A nanobody against a DUF4442 domain-containing protein

We start with a nanobody that sits with its CDR loops against a loop and the neighbouring strands of its target, a DUF4442 domain-containing protein from Mycobacteriales. Every structure and binding effect here is computed, and none is measured.

The target sequence: MSFFGKAYEPFVPFGGSDPDFAKLREVANGLAPHTEHNDIRIIDLDAERAVAQIPDVTHLHNHVGTVHAAALYLGAEFCAAAAFVGTAAAHLERVEWMVVRDCRAVYTRPATGTITATAAVDLRAVRELAARGEPGRLDVDAKAVLRDPGGAVVGKVYFDYVCQIS

The starting nanobody: EVQLVESGGGLVQPGGSLRLSCVGSGRTLDDLSVGWYRQAPGQEPEFLARIYTDGGTRYADSVKGRFTISRDLAKSTVYLQMDYLKPEDTAVYYCNAFDRKDVEHAWGQGTQVTVSS

The predicted pose of the binder on its target:
Amino acid sequence: MSFFGKAYEPFVPFGGSDPDFAKLREVANGLAPHTEHNDIRIIDLDAERAVAQIPDVTHLHNHVGTVHAAALYLGAEFCAAAAFVGTAAAHLERVEWMVVRDCRAVYTRPATGTITATAAVDLRAVRELAARGEPGRLDVDAKAVLRDPGGAVVGKVYFDYVCQIS
Amino acid sequence: EVQLVESGGGLVQPGGSLRLSCVGSGRTLDDLSVGWYRQAPGQEPEFLARIYTDGGTRYADSVKGRFTISRDLAKSTVYLQMDYLKPEDTAVYYCNAFDRKDVEHAWGQGTQVTVSS
Repeated sequence: MSFFGKAYEPFVPFGGSDPDFAKLREVANGLAPHTEHNDIRIIDLDAERAVAQIPDVTHLHNHVGTVHAAALYLGAEFCAAAAFVGTAAAHLERVEWMVVRDCRAVYTRPATGTITATAAVDLRAVRELAARGEPGRLDVDAKAVLRDPGGAVVGKVYFDYVCQIS
Repeated sequence: EVQLVESGGGLVQPGGSLRLSCVGSGRTLDDLSVGWYRQAPGQEPEFLARIYTDGGTRYADSVKGRFTISRDLAKSTVYLQMDYLKPEDTAVYYCNAFDRKDVEHAWGQGTQVTVSS
């Protein structure tokens, strides 16, 4: 048995060939205590990408009053993981777990106002999942872009996930 | 960078039809998904339909069965066919292109659709 068990079971009822993206989003928003506690939410989800909001509130600030780089990372990673759920929605029953193996964050501007993360996964990983008949591991590449309310990019985060499939 | 220009809006009677066009320039639409959104005064923007790079489509429940998205990649154009229009469909309609590889968006300037007798 894997270390993480069947971490994707809550999504399975809403996946398949005609996914319920609204329900997949609801499940994602209810699973992780740290995103829920900090009011970091997936606000849109489809087969192509996810969108999350990171609020500009005091408990998410750094010492100079902008949104903390760690909060930006948390929102970006949450968003990228949700993007995988949306893109791989037809195959979620085969996903045992997925975790970040490596990542790189580039922060380009101070983050003020409600920050929006948009994330997508590389389709090659999902195509391999769809084609593979045997259990194993997949590398999943994902990218999130963080923008302020004016649309200016405040950061980008690149994720190298490892995904265990059954 | 892709630039998007919407056209085909105008005044139409209830029950009528319109076909909106979204023409892309600066870059081909081959690697871009394109969607339509609308915003009425005092309302939040509403997703309507999207066509993905593989040709798959998605529709909001509020327009499913009445609106059809399609594309002609040779003309770099995405269409929104709107049938059985209602006064509630009155809004500014926007197209949006999304580049999954770079996680980037582009928006058009919008075209007005008014449904009234």

Numbering runs sequentially along each chain, with no antibody scheme. The target's loop presents D46, E48 and R49. From the binder, S33 in CDR1 hydrogen-bonds to E48, while in CDR2, Y52 hydrogen-bonds to D46 and R58 forms a salt bridge with it. In CDR3, F98 rests on the target's E48, R49 and T118, R100 reaches the backbone of A47, E48 and V121, and D102 and V103 lie along the strands near K143 and R147.

1. H105→E on the binder: predicted binding goes up relative to the starting design. The histidine, in CDR3, only grazes the target's R49, T118 and R147. The glutamate forms a salt bridge with R49, so the likely benefit is a negative charge placed beside a positive one. We keep this edit, and the mutant becomes the best design so far.

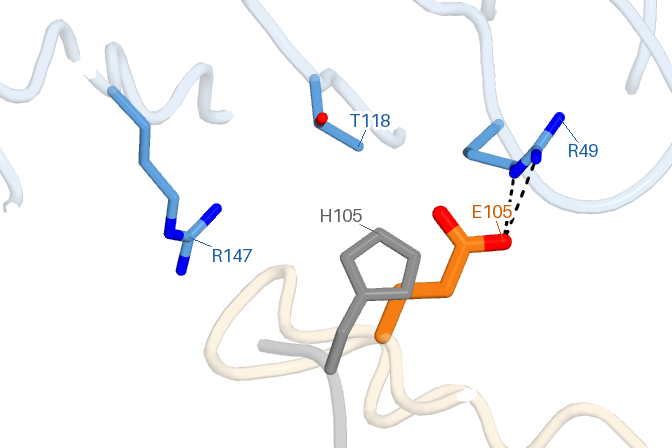
H105→E, with the old side chain in gray, the new one in orange and the target's R49, T118 and R147 in blue. Dashes in these pictures mark polar contacts in a single prediction; the text counts only contacts that most of the models share.

2. When R100→T is introduced into the best design so far, predicted binding declines. This CDR3 arginine hydrogen-bonds to the backbone of the target's E48 and V121, pairs with the charge of E48 and leans on L123. Threonine, short and neutral, merely brushes E48 and A120. The lost reach and charge probably account for the decline, and arginine stays.

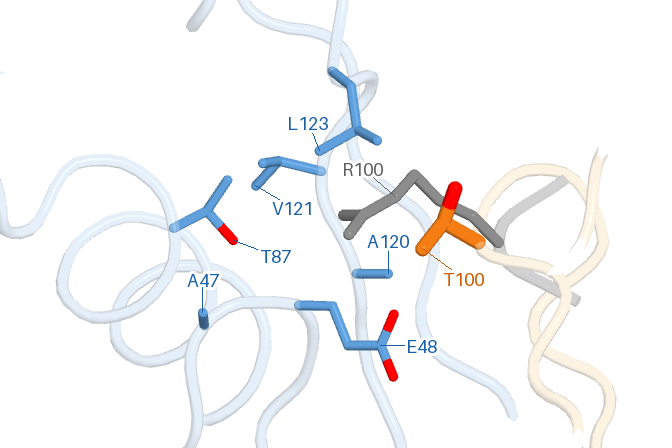
R100→T beside the target's E48, A120, V121 and L123.

3. As for R50→E, the binder is predicted to end up binding worse. The arginine, in CDR2, lies against the target's E48. Glutamate finds a salt bridge with R49, but also brings its negative charge close to D46. On this mostly acidic loop, repulsion plausibly outweighs the new pairing, so we leave the edit behind.

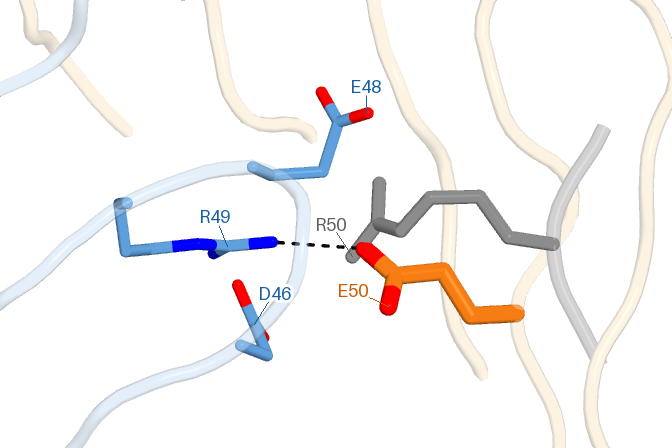
R50→E beside the target's D46, E48 and R49.

4. In comparison to the best design so far, the mutant carrying D30→N and E104→D shows a predicted gain in affinity. Position 30, in CDR1, has no lasting contact with the target either way. In CDR3, E104 hardly meets the target's R147, whereas the shorter aspartate forms a salt bridge with it. The binder's R50 and R58 also gain salt bridges to E48, while S33 loses its hydrogen bond there. The aspartate is the more obvious explanation, but we cannot separate the edits. Both are carried forward.

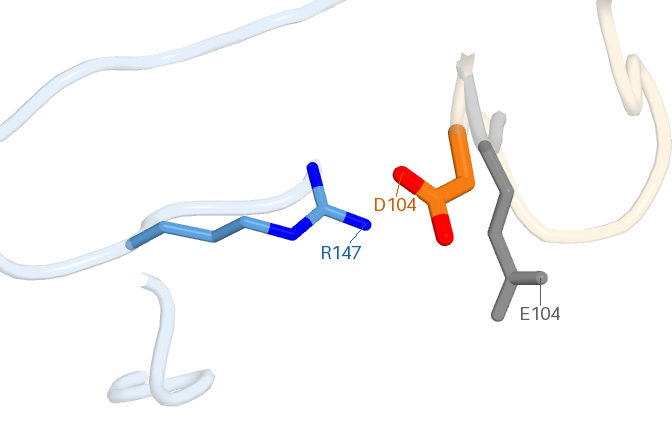
E104→D beside the target's R147.

5. Y52→L and R100→T on the binder: predicted binding stays about level with the best design so far. Leucine still touches the target's E48 but lacks the tyrosine's hydrogen bond to it, and threonine trades the arginine's polar contacts for simple packing on E48. The pose shifts, with the binder's Y37 now hydrogen-bonding to R49 and the backbone of its T53 to E48. Those new contacts may offset the losses. Neither edit is kept.

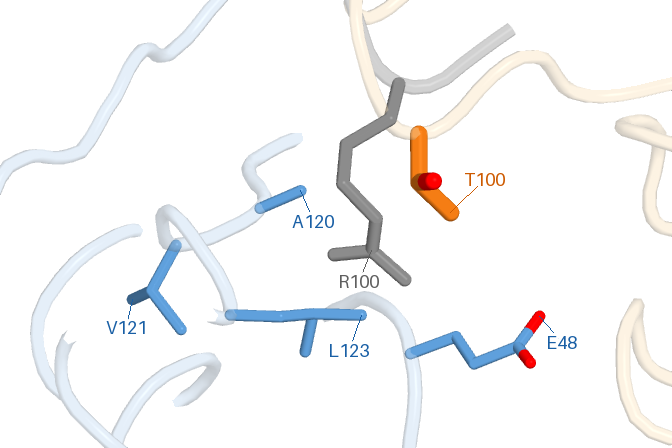
R100→T in the double mutant, beside the target's E48, A120, V121 and L123.

6. When Y52→L is introduced alone, computed binding declines. Leucine again packs against the target's E48, with no hydroxyl to offer its carboxylate, and the binder's R50 and R58 lose their salt bridges to that residue. The tyrosine seems to support a polar network in this pose, and we retain it.

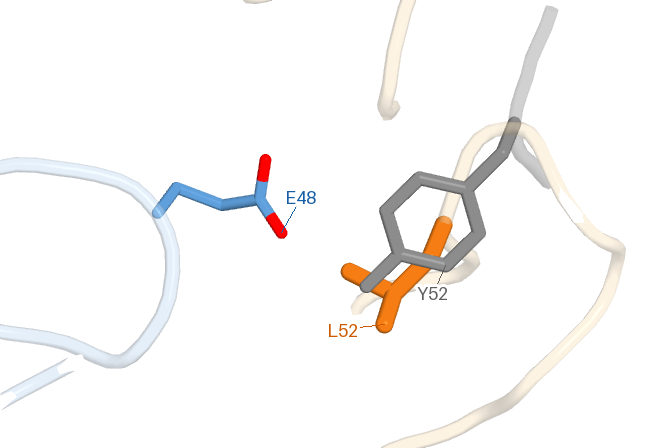
Y52→L beside the target's E48.

7. As for R100→T alone, now in the background containing N30 and D104, the binder is expected to bind worse. The links to the target's V121 and L123 disappear, and threonine scarcely reaches E48. The pose shifts, bringing the binder's Y37 to D44 and S33 to E48, apparently without making up the loss. So Y52→L and R100→T each hurt singly yet come out level together, which the contacts only partly explain. Arginine stays.

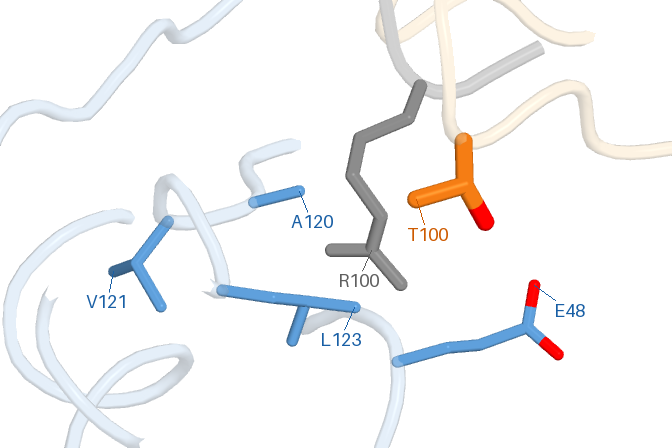
R100→T as a single edit, beside the target's E48, A120, V121 and L123.

8. Compared with the best design so far, the mutant carrying Y52→K and E105→Q shows a large predicted loss of affinity. The edits remove the tyrosine that hydrogen-bonds to the target's E48 and the charge that pairs with R49. Lysine might seem suited to an acidic loop, but this mutant has no reliable placement on the target. We can neither read new contacts nor assign blame, and both edits are dropped.

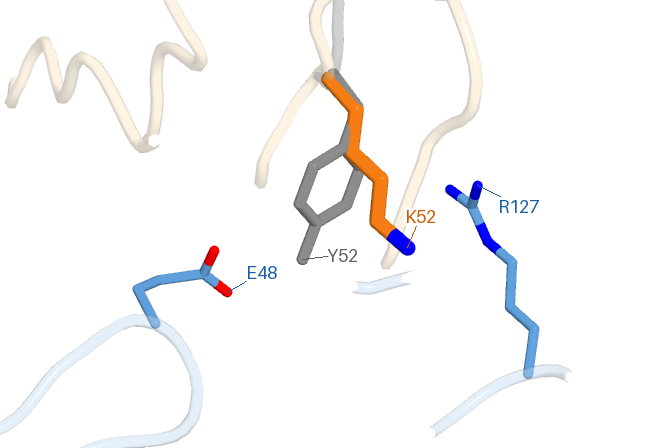
Y52→K laid onto the earlier design's pose, with the target's E48 and R127.

9. R58→N and F98→I on the binder: predicted binding falls far below the best design so far. Asparagine cannot reproduce the arginine's salt bridge with the target's E48, and isoleucine replaces a flat ring lying on E48, R49 and A120 with a branched chain. The complex cannot be modelled with confidence, so either edit, or both, could be responsible. We keep neither.

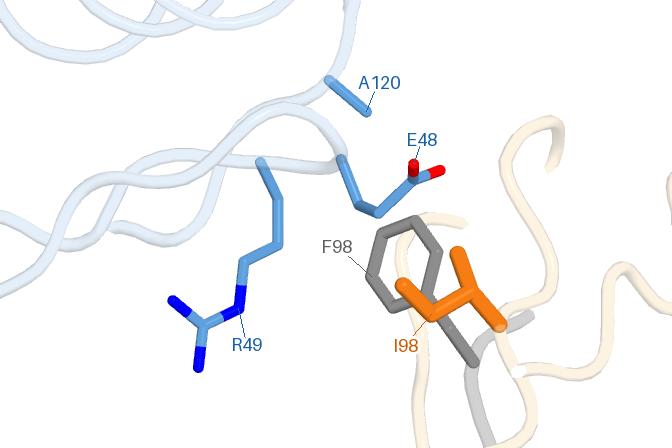
F98→I with the target's E48, R49 and A120.

10. When S33→G is introduced, modelled binding declines. This CDR1 serine has no stable target contact in the best design so far, and glycine only skims the target's E48. Yet the binder's Y52, R58 and R100 all lose polar interactions with the E48 side chain. The effect looks indirect, perhaps through a more flexible backbone, and serine remains.

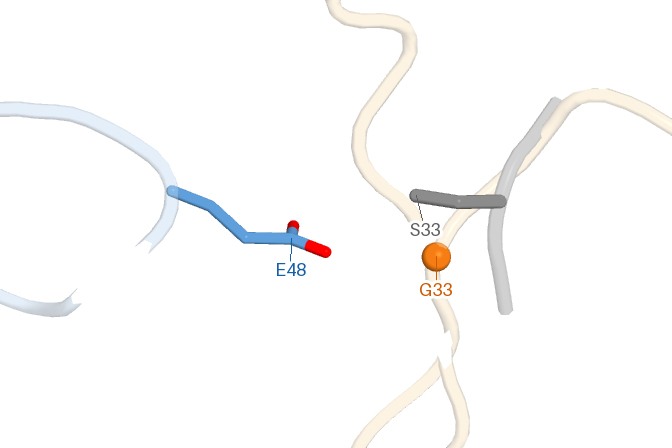
S33→G beside the target's E48.

11. As for R58→K, the binder is predicted to bind worse. The charge is preserved, but where arginine forms a salt bridge with the target's E48, lysine holds no lasting contact, and the hydrogen bond from the binder's Y52 goes too. Arginine's reach and broad guanidinium group appear to matter beyond charge, so it stays.

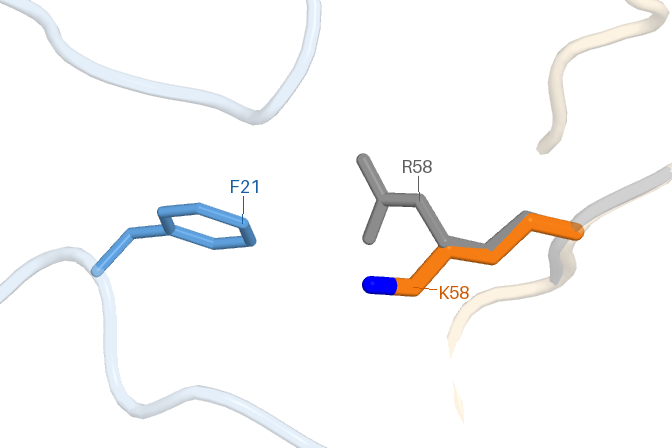
R58→K near the target's F21, with the old binder laid onto the new pose.

12. Against the best design so far, the mutant carrying K101→Q shows essentially no change in predicted affinity. This CDR3 position meets the target's K143 through a backbone hydrogen bond, which glutamine preserves. The lysine's charge seems dispensable, but with nothing gained, the edit is not adopted.

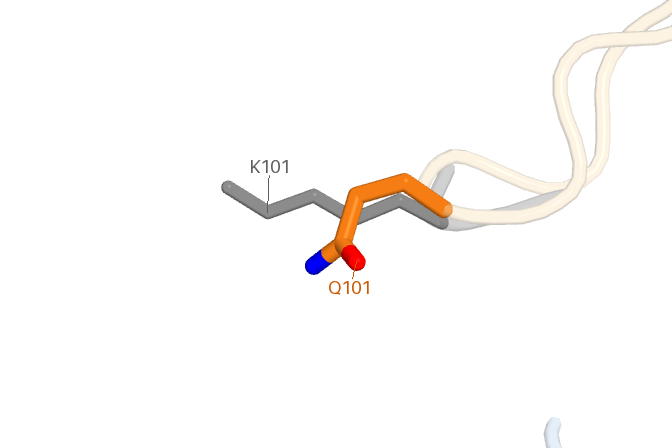
K101→Q, with no target residue close enough to be drawn.

13. K101→Y on the binder: predicted binding drops sharply. The backbone hydrogen bond to the target's K143 vanishes, and tyrosine finds no steady contact in its place. The pose shifts, taking the binder's R50 and Y52 out of their bonds with E48 and putting R50 near the like-charged R49. A bulky ring may disturb CDR3 where a slender, flexible chain does not, though the contacts hardly explain so large a drop. We discard the edit.

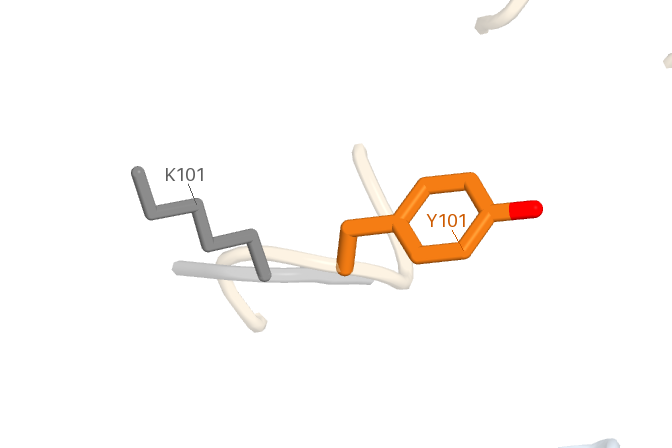
K101→Y, with no target residue near enough to be shown.

14. When F98→H is introduced into the best design so far, predicted binding improves. Histidine still packs on the target's E48 and R49 but gives up A120, and a smaller, polar ring may suit those charged neighbours. The pose also shifts. The binder's Y52 and R58 exchange their bonds to E48 for bonds to D46, and S33 regains E48. In the framework, Y37 hydrogen-bonds to the target's D44 and E1 pairs with R147. The gain may belong to this whole rearrangement, and the edit is carried forward.

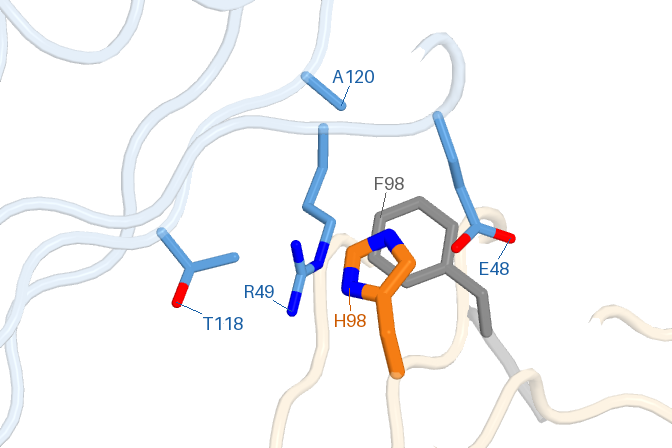
F98→H beside the target's E48, R49, T118 and A120.

15. As for Y52→I with R100→Y, the binder is predicted to end up binding far worse. Isoleucine cannot make the tyrosine's hydrogen bond to the target's D46, and tyrosine at 100 lacks the guanidinium that binds the backbone of E48 and V121. No trustworthy pose emerges, so the individual effects are unknown. Neither edit is kept.

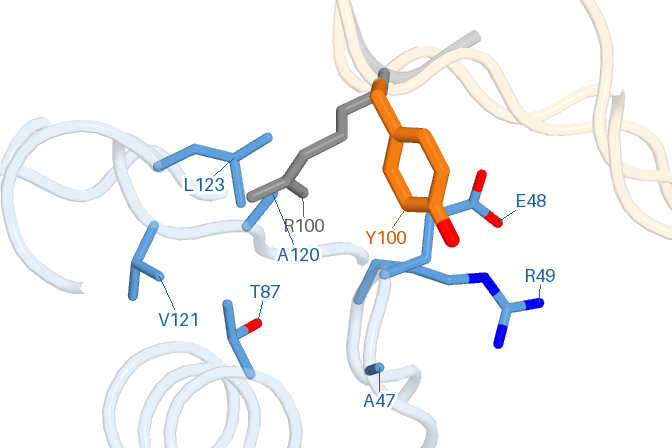
R100→Y laid onto the earlier design's pose, with target residues including E48, V121 and L123.

The best design overall is mutant 14, carrying D30→N, F98→H, E104→D and H105→E. It is predicted to bind far better than the starting design, with moderate confidence in the modelled interface.

Its sequence: EVQLVESGGGLVQPGGSLRLSCVGSGRTLNDLSVGWYRQAPGQEPEFLARIYTDGGTRYADSVKGRFTISRDLAKSTVYLQMDYLKPEDTAVYYCNAHDRKDVDEAWGQGTQVTVSS

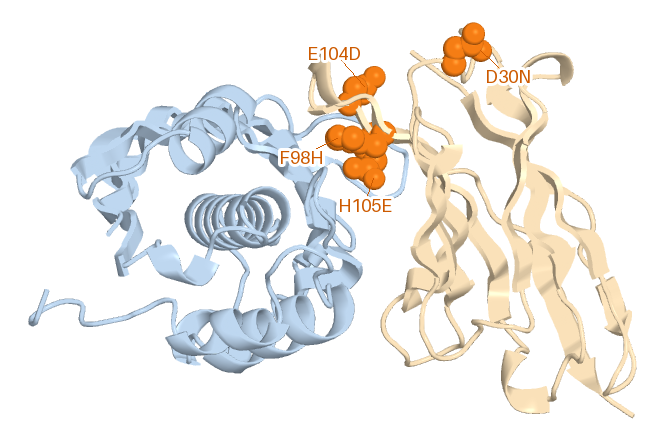
The final complex, with the target in pale blue, the binder in pale orange and the side chains that differ from the start as orange spheres.

So what does this target want? The predictions favor matching its charges patch by patch. Its acidic D44, D46 and E48 are met by the binder's arginines at 50 and 58 and the hydroxyls of S33, Y37 and Y52. Its basic R49 and R147 are met by glutamate at 105 and aspartate at 104, although the latter is tested only together with D30→N. CDR3 does best with a small polar ring at 98 and with arginine at 100, reaching the target's backbone. The binder's V103 on the target's strands, and its framework P45, F47 and W107 around I43 and D44, supply packing, though no mutant tests them.

The predictions argue against an acid at binder position 50, glycine at 33, lysine at 58, tyrosine at 101, and swapping either Y52 for leucine or R100 for threonine on its own. Because the pose can shift, they also favor judging each combination of edits as a whole.